# Designing a Minibinder for a Peptidase M15A Domain Protein

The target is a Peptidase M15A C-terminal domain-containing protein from Cytophagales.

Target sequence: MSNPLIDEPVTSYPDFGPYLTFKESIKSATAIRKGILNMPSALIYQNMVRVYHDFYVPICDRFGKIPVSSFYRSPELNRAIGGAKASAHMVGCAIDLDCDSLRTVSNLALFNWIRQNLTFDQLILENPDQHNNPAWVHVAHNRDGEADRMQVLRMVWEKGKQVYQAI

Starting binder, 66 residues: DDDEERREATKDLRSAAMQALFDVLKRQLGGIGSVDIQALTKEIVNALFKALGLPPPDDDDNNEYY

Predicted complex (target, then binder):
């Protein structure tokens, strides 16, 4: 039965589990600095629940809690960040992880473990250094609900552009 | 022509500035959560190049998943 209190715009969603609160999943320094609202729809939140259970839980079970640099991005936030027009972050299907504050796991070790152990649509080795250690790791389900492709990419900067290469 | 050569040199300079600044910001802010260091790097470099009168970056190709 619909009523105004139940149908009001959602101002928060449940936490995902012991490793991640909802607040963490939408927190963005860019959004705060620019006054951008970053709130997913209920359907997008369900995609985020899948990402939490399919990717973040097994990753954190293996390595301990991994800092999230980016999860959900509203369309306005994605534009402000300079993200791709069709970014899986905008539908809650991608998560970016960065281990640099940790002493126990590198981003490269994280990337390799995901590649070997999880089923994903896209896994990206982002901006690797001279030792092939990426600056962060992006892992995603298919944004359109199609079968996950197991696509593995490397992103590098070339002539001021982000260039993606299959690896 | 000299204008095309200058534009290509600016792309090389931008790429180098992006990487150098990214490396500095990564050392300071890496892994703290909720900060998109690449977006911040782009924002700073774009502001600096604009202040110096240098051309803006070319548009990136849209990636389905980026």

The binder meets the site with two helices. Helix 1 lies against target A135, W136, W157 and K159 and reaches the acidic target pair D98 and D100. Helix 2 touches target I81 and the basic target pair R33 and K34. All structures and binding effects here are inferred by computation, not observed in experiments.

Each mutant is built on the running best, initially the starting binder, and compared with it. Residues belong to the binder unless labeled as the target's.

## 1. Positions 12 and 18

Carrying D to Q at position 12 and M to Y at position 18, the binder is predicted to attach about as firmly as before. Q12 gives up the salt bridge to target K159, while Y18 rests against target W157 as methionine does. The bridge seems dispensable here, unless tyrosine compensates. Neither mutation is kept.

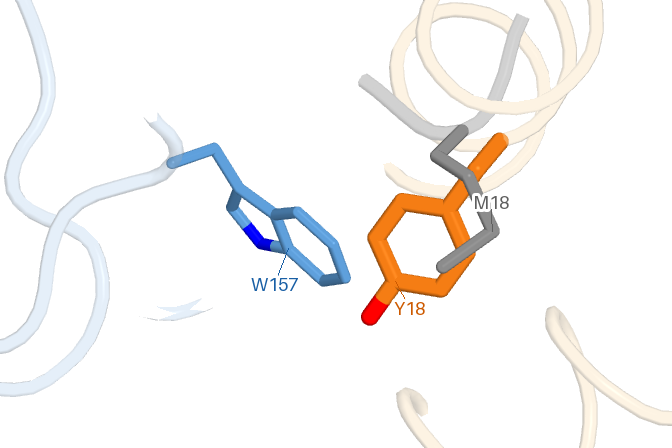
M to Y at position 18 beside target W157, with the old side chain gray, the new one orange and target residues blue. The close-ups each come from a single predicted structure, whose polar contacts are dashed; the description keeps to bonds found in a majority of the models.

## 2. Position 64

What is modeled here is E to D at position 64, and it appears to leave binding essentially unaffected. In the binder's tail, E64 grazes target A86 and S87, and D64 grazes target A84, K85 and A86. Little contact is at stake, and the running best stands.

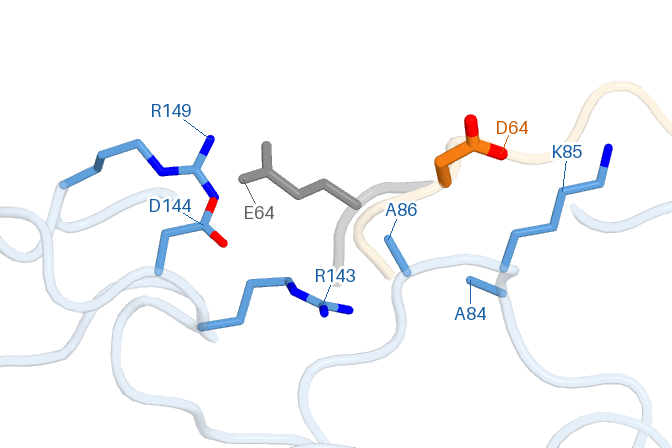
E to D at position 64, with target A84, K85 and A86 among the residues drawn.

## 3. Positions 34 and 43

For S to F at position 34 with E to M at position 43, the predicted effect is unfavorable. S34 touches target K27 and forms backbone hydrogen bonds with target A29 and V68, whereas F34 lies against target S69, D98 and W136. Uncharged M43 loses the salt bridges to target R33 and K34. Either the added bulk or the missing charge could be responsible, and both mutations are dropped.

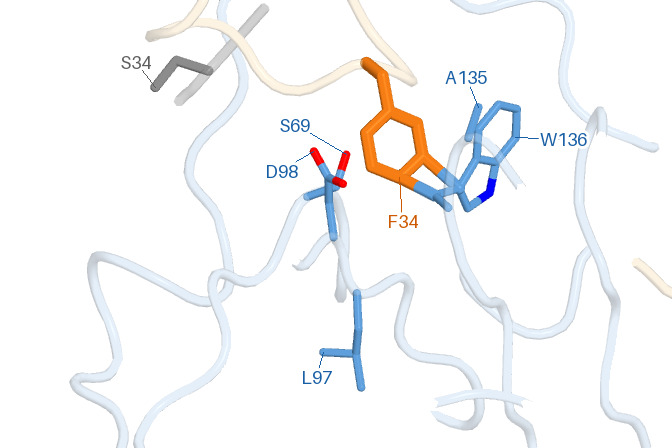
S to F at position 34 near target S69, D98 and W136, with the old binder overlaid on the new pose.

## 4. Positions 22 and 58

F to Y at position 22 with D to E at position 58 likely disfavors complex formation, according to the prediction. F22 nestles against target A135, W136 and W157, but Y22 keeps only the alanine contact, perhaps because its hydroxyl suits this nonpolar patch poorly. Position 58 also loses hold of target K161, so the cause is uncertain. The running best is unchanged.

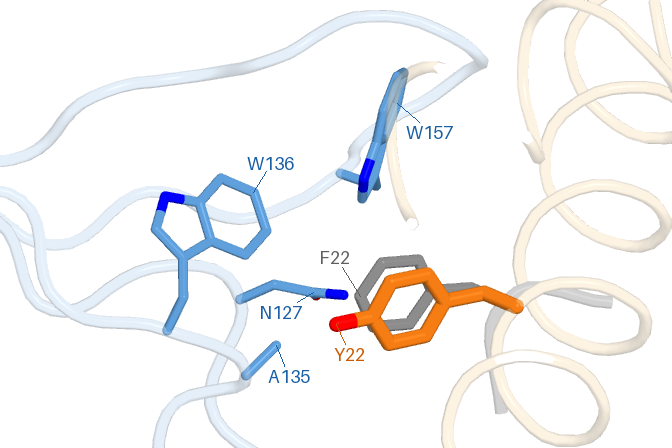
F to Y at position 22, with target N127, A135, W136 and W157.

## 5. Positions 26 and 31

K to D at position 26 with G to F at position 31 is flagged for a large predicted affinity loss. In the running best, K26 forms salt bridges with target D98 and D100, and the G31 backbone hydrogen-bonds to target D98 and S101. The mutant cannot be placed reliably, so its contacts are unknown. Repulsion between acids and lost glycine flexibility are both plausible causes. It is discarded.

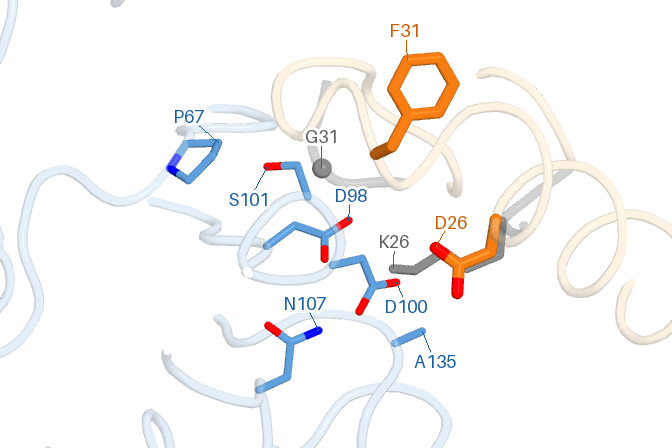
K to D at position 26 and G to F at position 31, with target D98, D100, S101 and A135.

## 6. Positions 23 and 43

Carrying D to R at position 23 and E to D at position 43, the binder is expected to attach more firmly. D23 has no stable partner, and R23 only brushes target D129. The shorter D43 retains the salt bridges to target R33 and K34, while D12 loses its bridge to target K159. A positive charge near a target acid may help, but the contacts do not clearly explain the gain. This mutant becomes the running best.

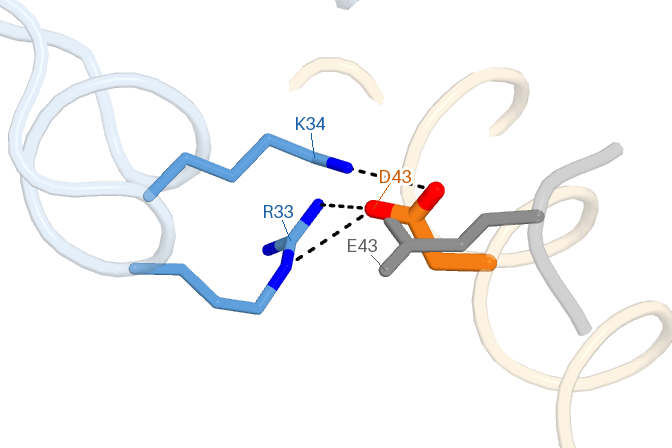
E to D at position 43, with target R33 and K34.

## 7. Position 50

The modeled mutation is K to D at position 50, and binding appears about the same. Neither residue holds a contact with the target, which probably explains why reversing the charge matters so little. K50 stays.

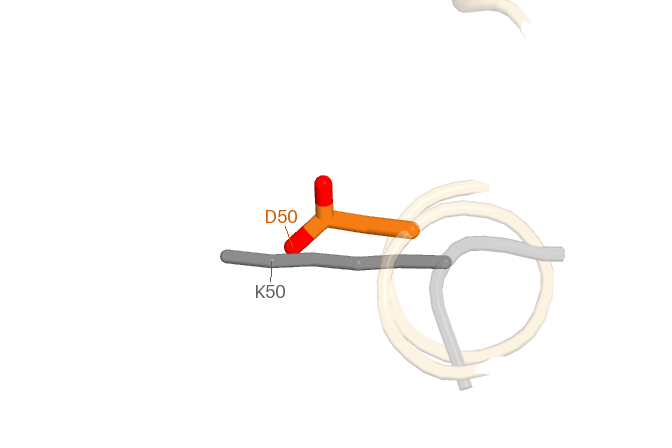
K to D at position 50, with no target residue near enough to draw.

## 8. Positions 8 and 34

For E to Q at position 8 with S to E at position 34, the computed effect on binding is unfavorable. Position 8 goes from no lasting contact to skimming target K159. The binder shifts, and G31 loses its hydrogen bonds. E34 trades the serine's contacts for target S69, A135 and W136, but its charge sits close to target D98 and D100. That repulsion is the likelier cause, though it is not isolated. Neither mutation is retained.

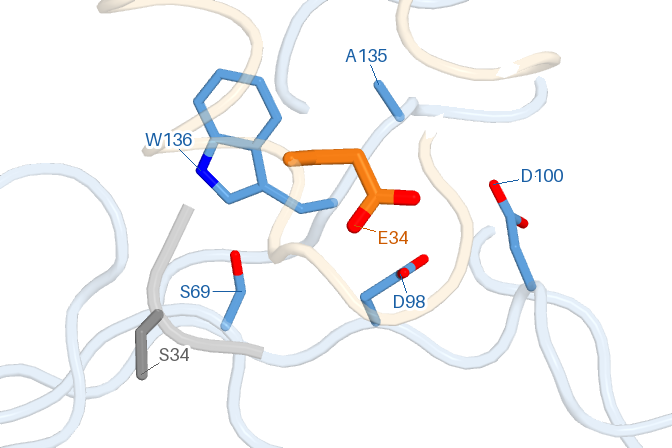
S to E at position 34 near target S69, D98, D100 and W136, with the old binder overlaid on the new pose.

## 9. Positions 22 and 64

F to M at position 22 with E to R at position 64 is predicted to disfavor complex formation. The F22 ring sits against target A135 and W136, while M22 only grazes target N127 and W136. R64, unlike the glutamate, reaches target Y164. Together with mutant 4, this suggests that phenylalanine fits its patch well, although both tests include a second mutation. The running best stands.

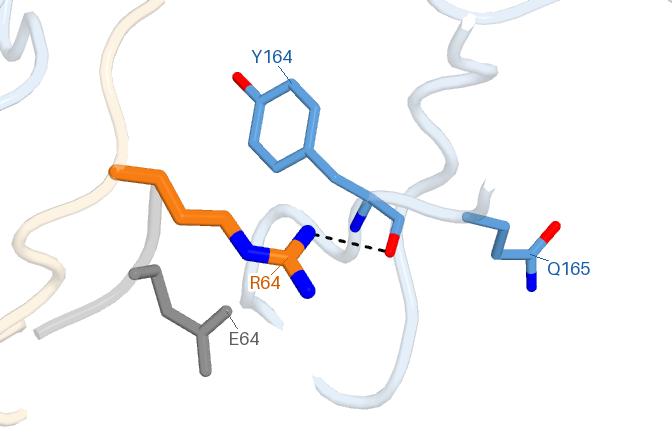
E to R at position 64 near target Y164 and Q165, with the old binder overlaid on the new pose.

## 10. Position 34

S to P at position 34 is flagged for a predicted affinity gain. The binder shifts, and this position leaves target K27, A29 and V68 to settle against target S69, D98, A135 and W136. G31 loses its hydrogen bonds, but K11 gains a backbone hydrogen bond with target G160 and D12 again bridges to target K159.

Phenylalanine and glutamate reach much the same patch in mutants that fare worse. Proline may suit it because it is compact and uncharged, and its rigid ring is generally well tolerated near the start of a helix. This single mutation joins the running best.

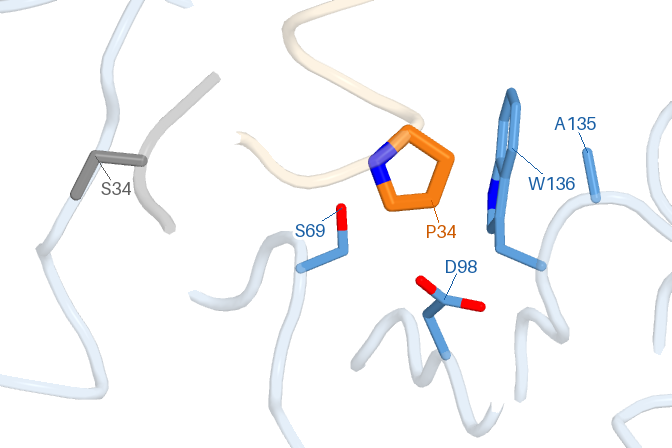
S to P at position 34 near target S69, D98, A135 and W136, with the old binder overlaid on the new pose.

## 11. Positions 15 and 36

Carrying S to T at position 15 and D to T at position 36, the binder is predicted to attach less firmly. T15 preserves the hydrogen bonds to the backbone of target K159 and G160 and adds contact with target W157. D36 hydrogen-bonds to target S28 and T30 and to the backbone of target A29 and T30, whereas T36 merely leans on target A29. Losing that network is the probable cost, and both mutations are set aside.

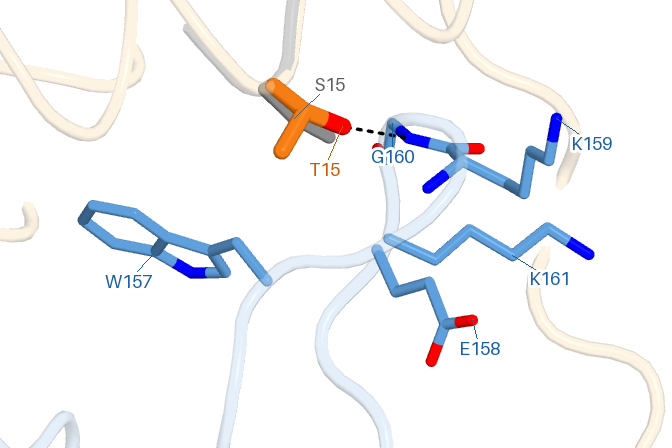
S to T at position 15, with target W157 through K161.

## 12. Positions 12 and 36

Modeled here are D to K at position 12 and D to N at position 36, and they appear to impair binding severely. K12 forfeits the salt bridge to target K159. N36 loses the aspartate's hydrogen bonds, only brushing target T30, R73 and I81, and the binder shifts. Since asparagine resembles aspartate in size, charge may be what matters at position 36, though K12 could also be repelled by target K159. The mutant is discarded.

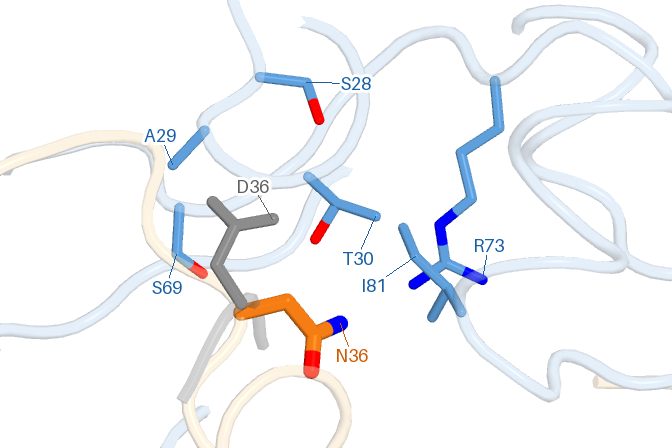
D to N at position 36, with target S28, A29, T30, R73 and I81.

## 13. Position 37

For I to V at position 37, the predicted effect is roughly neutral. Neither side chain engages the target steadily. Elsewhere, K42 loses its hydrogen bond to target Q162 and Y66 leaves target Q122, at no evident cost. I37 stays.

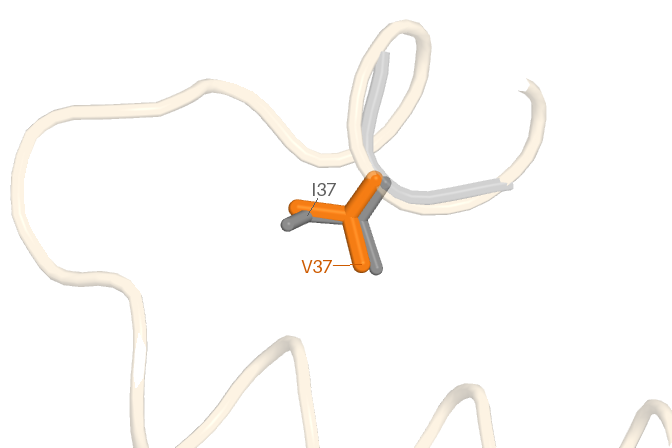
I to V at position 37, with no target residue near enough to draw.

## 14. Positions 28 and 43

Q to E at position 28 with D to E at position 43 is expected to leave complex formation largely unaffected. Position 28 has no regular partner either way, and E43 bridges to target R33 and K34 just as D43 does. The running best is unchanged.

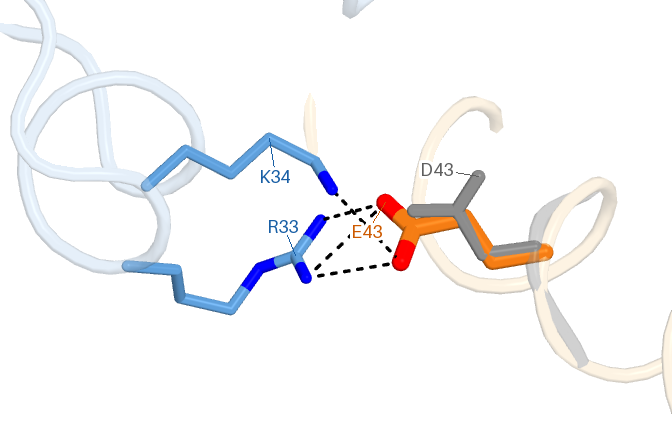
D to E at position 43, with target R33 and K34.

## 15. Positions 43 and 50

D to E at position 43 with K to D at position 50 is flagged as making little difference to predicted affinity. The salt bridges to target R33 and K34 persist, and position 50 remains out of contact. The loss of packing between P34 and target A135, and between L40 and target R33, seems tolerated. Neither mutation is kept.

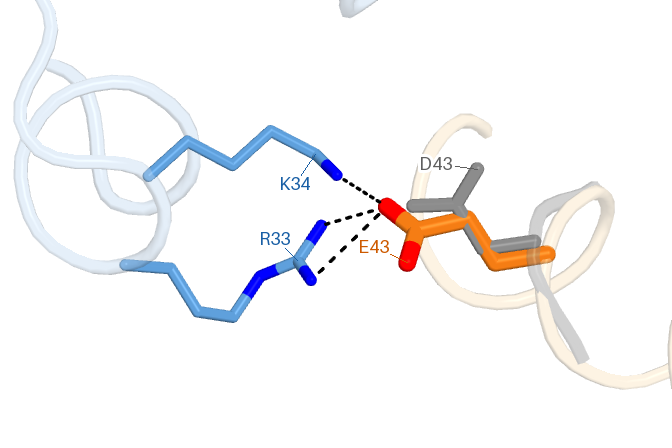
Target R33 and K34 beside D to E at binder position 43.

## 16. Positions 24 and 43

Carrying V to A at position 24 and D to E at position 43, the binder is predicted to attach with about equal firmness. Position 24 makes no lasting target contact in either form, and E43 keeps the salt bridges. The repeated tolerance of either acid hints that R23 contributes to the gain in mutant 6, but no mutant tests it alone. The running best stands.

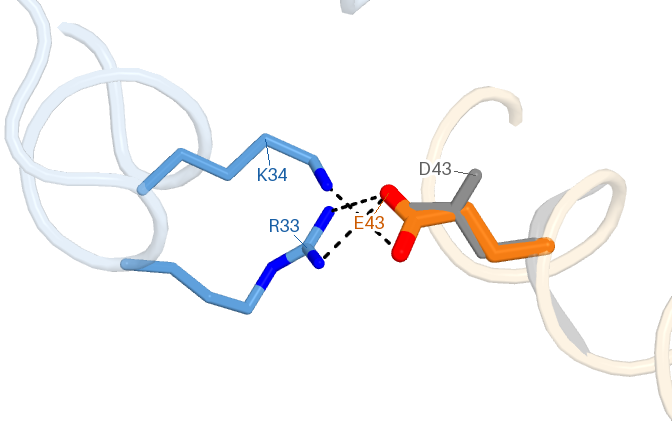
D to E at position 43, shown alongside target R33 and K34.

## What the predictions favor

The best design combines D to R at position 23, S to P at position 34 and E to D at position 43. It is predicted to bind far better than the starting binder, with a confidently modeled interface.

Final binder: DDDEERREATKDLRSAAMQALFRVLKRQLGGIGPVDIQALTKDIVNALFKALGLPPPDDDDNNEYY

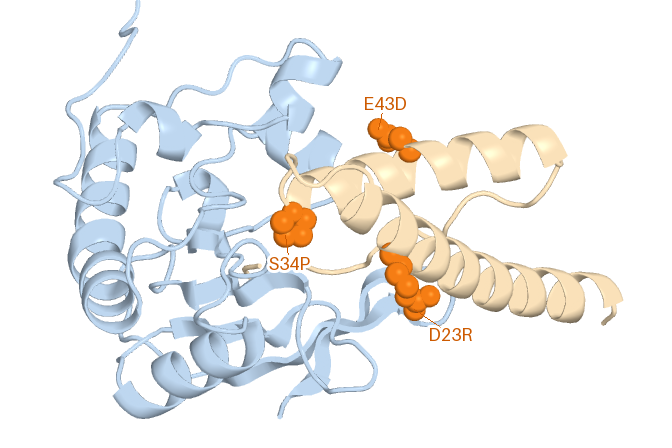
The final complex, with the target pale blue, the binder pale orange and side chains that differ from the start as orange spheres.

On helix 2, the predictions favor compact, uncharged proline at position 34, the only gain traced to a single mutation. Beside it, nonpolar V35 packs against target I81 and W136. They also favor aspartate at position 36, hydrogen-bonded to target S28 through T30, and either acid at position 43, facing target R33 and K34.

On helix 1, they favor phenylalanine at position 22 against target A135, lysine at position 26 for target D98 and D100, and possibly arginine at position 23. Positions 24, 28, 37 and 50 make no stable target contact and tolerate the mutations tried.

The choices to avoid are less certain, since each comes from a double mutant: a bulky or acidic residue at position 34, a neutral one at 36 or 43, tyrosine or methionine at 22, and an acid at 26 combined with a large side chain at 31.